# Designing a minibinder against a DUF7344 domain protein

The target is a DUF7344 domain-containing protein from Halobacteriales, possibly a single domain of it: MADQTTNDDGGSSRATASPTGPSADVPPLSQDALFDALSSRRSRYILHELRTEDTPVTLETLVDTVAAWETDKSIDLVSDEHRRNVLMSLQHTQLPKLAMAGLVQYDDDRRLVDTGIHSDQADAYLDIAIARDDAVPTSE

The starting binder has 76 residues: SKRLEELFERLAEFFPGGDIDEAYFLIQVVGLMVKEGEIDSLYSFKDSFAEEDGVENLDDFDELIDEIVEYFKEQN

A model of the two together, with the target as the first chain:
Amino acid sequence: MADQTTNDDGGSSRATASPTGPSADVPPLSQDALFDALSSRRSRYILHELRTEDTPVTLETLVDTVAAWETDKSIDLVSDEHRRNVLMSLQHTQLPKLAMAGLVQYDDDRRLVDTGIHSDQADAYLDIAIARDDAVPTSE
Amino acid sequence: SKRLEELFERLAEFFPGGDIDEAYFLIQVVGLMVKEGEIDSLYSFKDSFAEEDGVENLDDFDELIDEIVEYFKEQN
């Protein structure tokens, strides 16, 4: 019985209560769960940033990048109010959901975000999202 | 195609502010899902997408999604 129980005392209640999803022995991510995650624009931005940068990425860097994408502005021009909105949303909605799906690894205590075991399953759809260069779908 | 362009323009009007980036992503992913035969997942995705973006005219939106699905089925 070589079952090493990790007894991390994390997440018993308050703000760090993002339980790791089933560790899963890494079952394949279902299409429904994948597409549910991809329905969120902020989640798509997070996943794209993680695949193009050295990971782990700090939560603060991720917030700046997502906020800049949402406003189509340079990071220096994003308001503090918008940053706070994105921070609260990422921290409490997108990152826990993505972590539960295995699309990211999110360490709330260290404020770090890394690729997840299933991150590559999103790649083809993220390519669609970034391939749009302000063009509408062309007829050919 | 001209038909696809028309469907895209109609789709964009369902998103707050006429968000063409979201409409573009949705219509392209729907096309891919039809090509791969993922029809059940497509409708589940469409529901989640509409909720995330605050689409309110859901009956008309669903009818347009059905039109788009049929368009892509005809291309295969």

The site is mostly helical. The target presents hydrophobic side chains (F35, L38, Y125, I128, A129), arginines (R41, R44, R132), and a polar, partly acidic stretch (Q31, D32, D36, S39, S40). The binder faces them mainly with helices 2 and 3. All structures and binding effects described here are computed, and none is measured. Each design edits the current lead, the best binder so far, which at first is the starting sequence.

Design 1. F8L/D19T changes binder F8 in helix 1, which rests against target V136 and P137, and the loop residue D19, which forms a salt bridge with target R41. Carrying these edits, the binder is predicted to interact far more weakly than the current lead. L8 makes no lasting contact and T19 only grazes R41. Binder D21 also loses its bridge to R41, and binder V29 leaves target F35. Weaker charge pairing is a plausible cause, but the two edits cannot be separated.

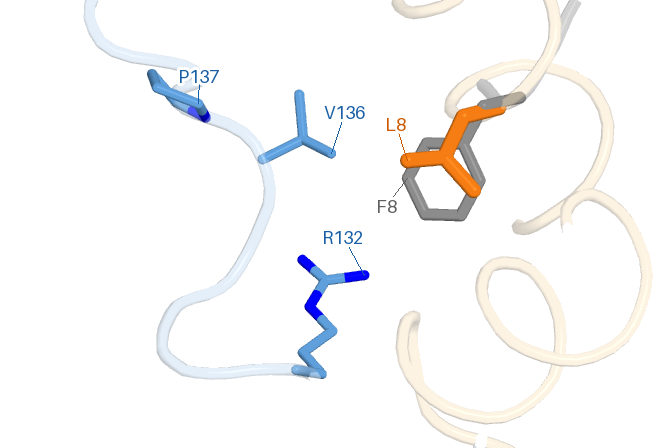
F8L is shown near target R132, V136 and P137, with the old side chain gray, the new one orange and target residues blue. Dashes in these pictures mark polar contacts in a single prediction; the text goes by what most predictions agree on, which may be fewer bonds.

Design 2. E22W puts tryptophan in helix 2, replacing a glutamate that bridges target R41 and R44. The predicted consequence is greatly weakened binding. The binder can no longer be placed reliably on the target, probably because a bulky neutral ring cannot replace a carboxylate shared between arginines.

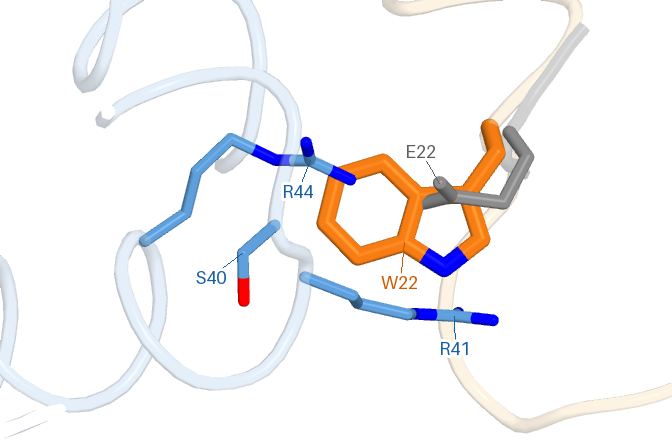
E22W is overlaid on the earlier design's pose, beside target S40, R41 and R44.

Design 3. I27S/F49W alters I27 in helix 2, which brushes target P137, and F49 in helix 3, which lies against target S39. This binder is predicted to bind far more weakly than the current lead. No dependable binding mode emerges. Serine may weaken the binder's own packing, or tryptophan may crowd the interface.

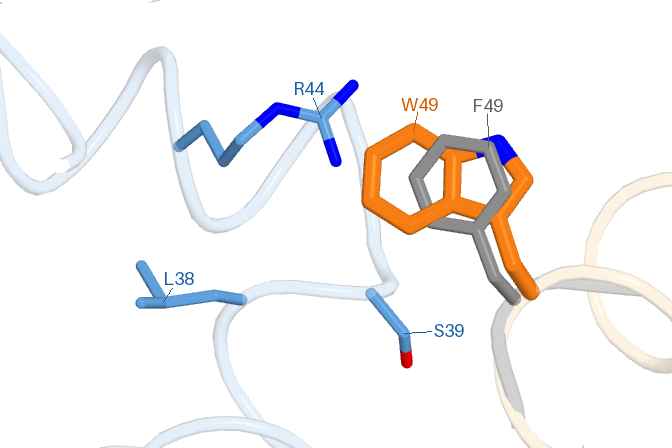
F49W is overlaid on the earlier design's pose, beside target L38, S39 and R44.

Design 4. D60A removes a charge from helix 4, at a position with no persistent target contact. In the modelled complex, the edit is roughly affinity-neutral, and it is not kept. A60 also stays clear of the target, which likely explains the tolerance. Binder F8 loses its contact with target P137 at no evident cost.

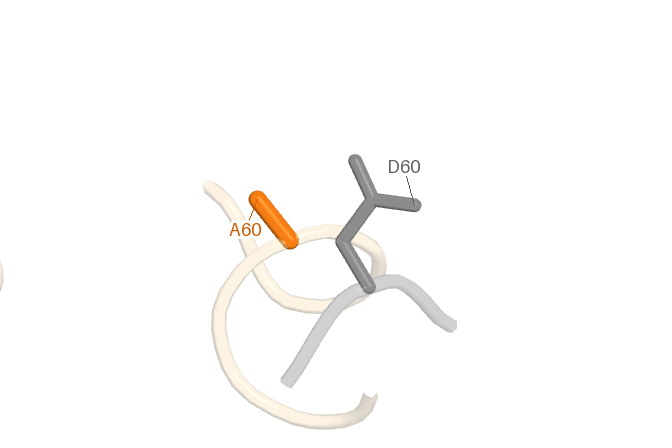
D60A is shown with no target residue close enough to draw.

Design 5. S41N lengthens a helix 3 serine that hydrogen-bonds to target D32. The predicted binding outcome, relative to the current lead, is a loss. N41 gives up that bond and lies against target F35. Binder V29 loses F35, while binder F45 gains target L38. The rearranged packing apparently does not repay the lost hydrogen bond.

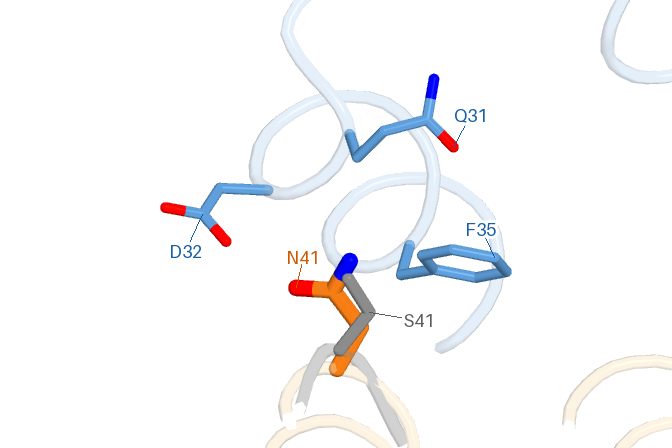
S41N is shown with target Q31, D32 and F35.

Design 6. S41N/F45N again replaces the partner of target D32, and also changes F45 in helix 3, whose ring covers target F35 and S39. With both edits, the binder's predicted interaction is far weaker than the current lead's. The complex has no reliable arrangement. Since S41N alone costs less, F45N appears to add damage, plausibly by removing aromatic packing against F35.

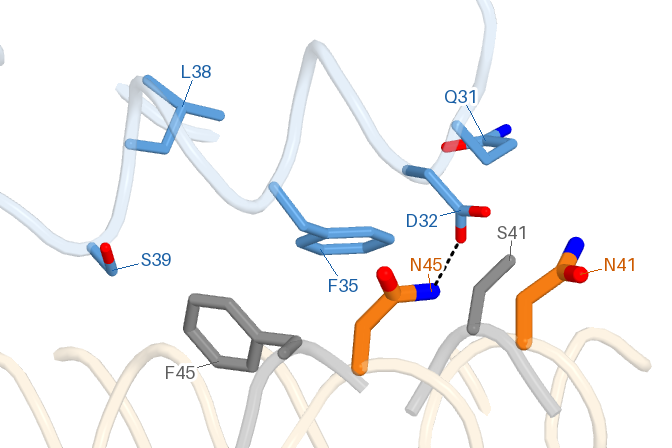
F45N and S41N are shown with target Q31, D32, F35, L38 and S39.

Design 7. L32M exchanges a helix 2 leucine that touches target Y125 for a longer, unbranched side chain. The computed consequence is weakened binding. M32 keeps Y125 and also reaches target I128, so the contacts do not explain the loss. Methionine's flexibility may make it costlier to hold in place.

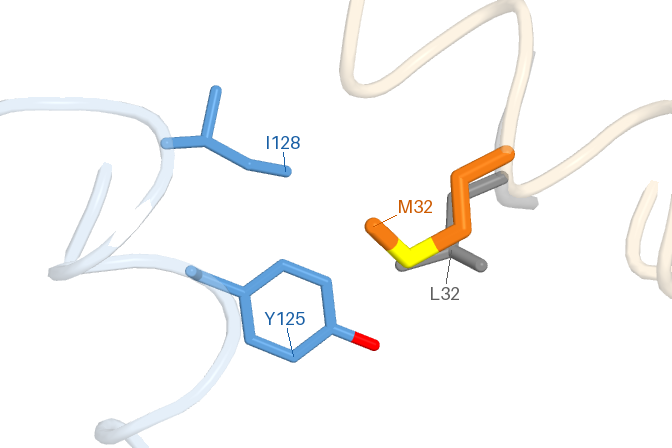
L32M is shown with target Y125 and I128.

Design 8. I20E/S48A changes I20 in helix 2, in marginal contact with target R132, and S48 in helix 3, which hydrogen-bonds to target D36. This binder is expected to bind more weakly than the current lead. E20 forms no steady contact despite the nearby arginine, and A48 only skims target D36 and S39. The missing hydroxyl is a reasonable explanation, although I20E may contribute.

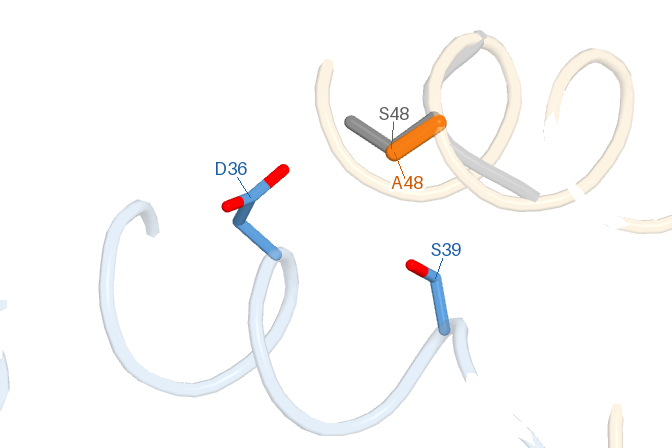
S48A is shown with target D36 and S39.

Design 9. D19Y/S48Y puts tyrosines in place of the loop aspartate paired with target R41 and the helix 3 serine bonded to target D36. For the modelled complex, this is a strongly affinity-reducing change. The binder's position becomes uncertain. Tyrosine probably suits these roles poorly, since it lacks aspartate's charge and holds its hydroxyl much farther out than serine, but either edit could be responsible.

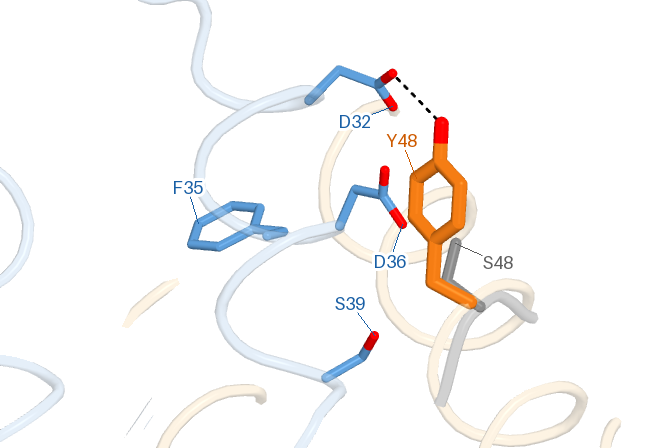
S48Y is shown with target D32, F35, D36 and S39.

Design 10. Y24D replaces a helix 2 ring that leans on target R132 and V136 with a short acid. Against the current lead, the predicted outcome is a large loss. D24 gains a salt bridge to R132 but loses V136, and binder L32 picks up target I128. Meanwhile binder V29 leaves target F35, and binder S41 and S48 lose their hydrogen bonds. The ring may help seat the whole binder in a way that a new charge pair cannot.

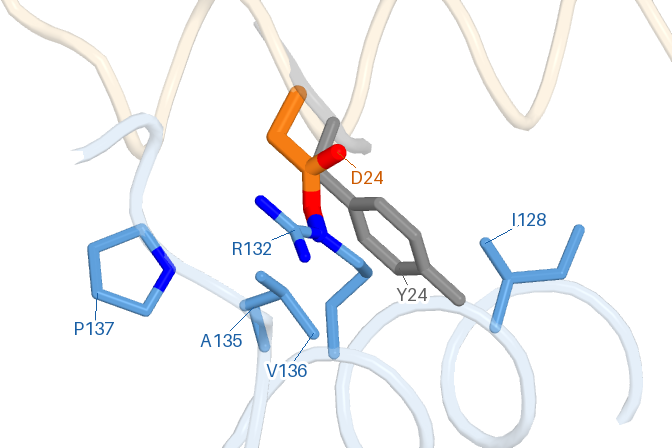
Y24D is shown with target I128, R132, A135, V136 and P137.

Design 11. F8I/E52Q changes the helix 1 ring beside target V136 and P137, and neutralizes E52 in helix 3, which touches target S39 and S40. Carrying this pair, the binder forms a far weaker predicted interaction than the current lead. I8 has no stable target contact, and Q52 retains only S39. Reduced packing at either position, or the lost charge, could account for this.

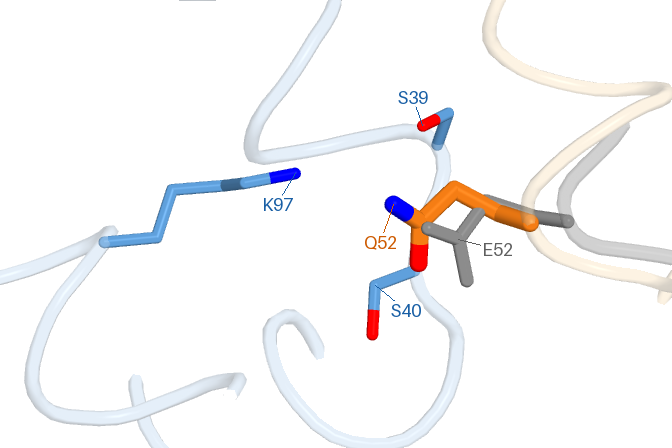
E52Q is shown with target S39, S40 and K97.

Design 12. Q28R adds a positive charge to helix 2, where glutamine sits against target I128. The predicted consequence is weaker binding. R28 keeps I128 and reaches target P137, but binder V29 loses target F35. The longer side chain may disturb neighbouring packing, and its charge may suit this arginine-rich site poorly.

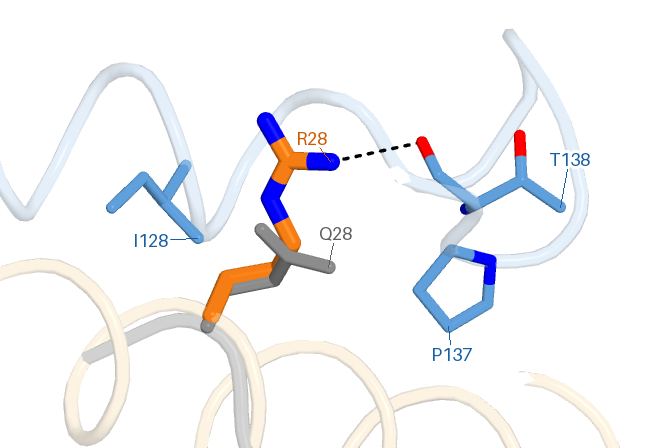
Q28R is shown with target I128, P137 and T138.

Design 13. S44K replaces a helix 3 serine that scarcely reaches target D32. This binder is predicted to bind more strongly than the current lead, and it replaces the starting sequence in that role. K44 forms a salt bridge with D32. Lysine likely supplies both the reach and the complementary charge that serine lacks.

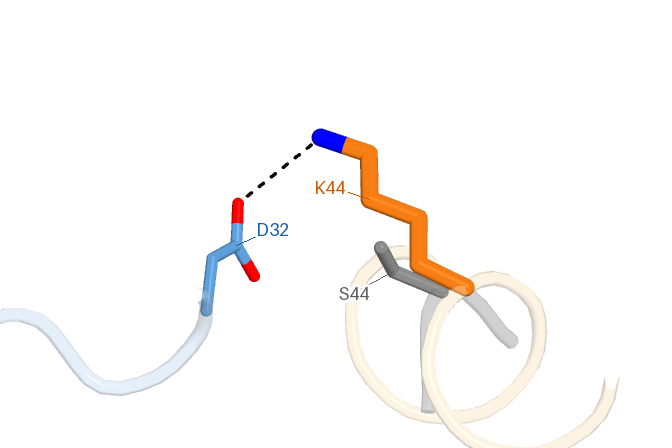
S44K is shown with target D32.

Design 14. D19P/Y24N changes the loop aspartate that bridges target R41 and the helix 2 tyrosine, which in the current lead touches target A135. In the computed complex, the pair is strongly affinity-reducing. The binder shifts: P19 meets target Y45, H48 and W69, N24 hydrogen-bonds to the backbone of target I128 and A129, and binder F49 and D53 engage target R44. In exchange, target R41 loses its bridge to binder D21 and its packing with binder E22, and binder F25 leaves I128. The new contacts apparently cannot offset the disruption along helix 2.

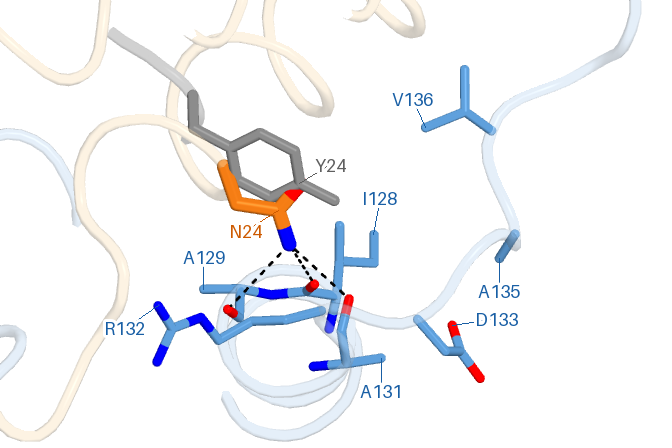
Y24N is shown with target I128, A129, A131, R132, D133, A135 and V136.

Design 15. E38Y/D53N replaces two binder acids: E38, in a loop against target Q31, and D53 in helix 3, which has no regular target contact. The predicted binding outcome is a gain over the current lead, and both edits are carried forward with S44K. Y38 touches target Q31 and F35, while N53 just brushes target S39. Binder S41 adds packing and a hydrogen bond with Q31, and binder Y24 gains target I128. Broader packing may help, as may less negative charge facing target D32 and D36, but neither edit is tested alone.

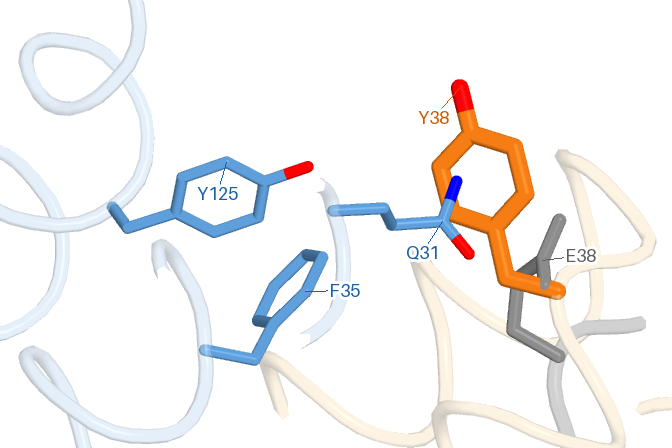
E38Y is shown with target Q31, F35 and Y125.

Design 16. Y38L swaps the binder's loop tyrosine, which touches target Q31 and F35, for leucine. Carrying this edit, the binder forms a predicted interaction that about matches that of the current lead, and tyrosine is retained. The leucine keeps Q31 but not F35, suggesting that the ring's contact with F35 is dispensable.

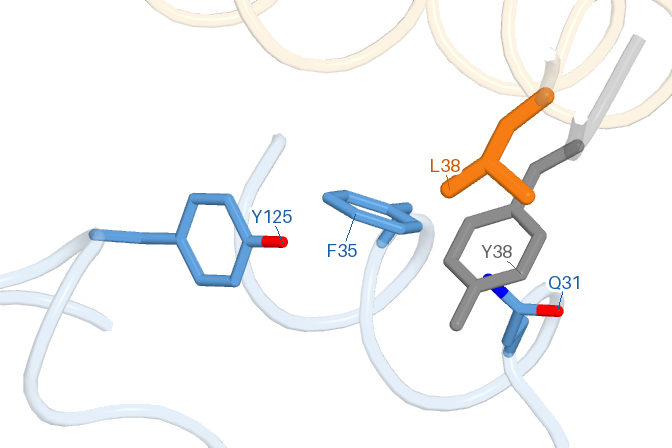
Y38L is shown with target Q31, F35 and Y125.

The best binder overall is design 15, E38Y/S44K/D53N. It is predicted to bind far better than the start, with a confidently modelled interface.

Its sequence is: SKRLEELFERLAEFFPGGDIDEAYFLIQVVGLMVKEGYIDSLYKFKDSFAEENGVENLDDFDELIDEIVEYFKEQN

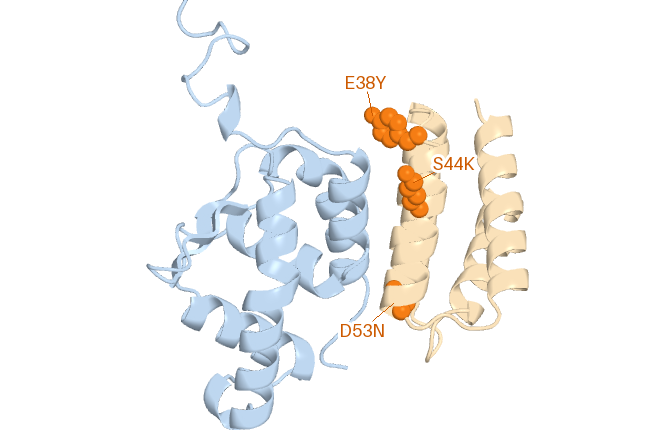
The final complex is shown with the target pale blue, the binder pale orange and the side chains that differ from the start as orange spheres.

For this target, the predictions favor matching charge locally. Binder acids D19, D21 and E22 pair with the target's R41, R44 and R132, while binder K44 pairs with target D32. Single edits support the choices at positions 22 and 44. Small hydroxyl side chains appear to suit binder positions 41 and 48, which hydrogen-bond to target Q31, D32 and D36.

The predictions also favor preserving the binder's packing. Y24, F25, Q28, V29 and L32 cover the target surface around Y125 and I128, while V29, M33, F45 and F49 cover target F35 and S39. Aromatic rings appear preferable at binder positions 24 and 45, and position 38 accepts tyrosine or leucine. The roles of binder D21, F25, V29 and M33 rest on modelled contacts alone.

Edits to avoid, by these predictions, include removing the acids that face arginines, enlarging the hydrogen-bonding serines, replacing interface rings with small polar residues, and placing arginine at binder position 28 or methionine at 32. Binder F8 and F49 warrant caution, though they are changed only in paired edits. An added contact is not enough by itself, since several designs gain one and still lose predicted affinity.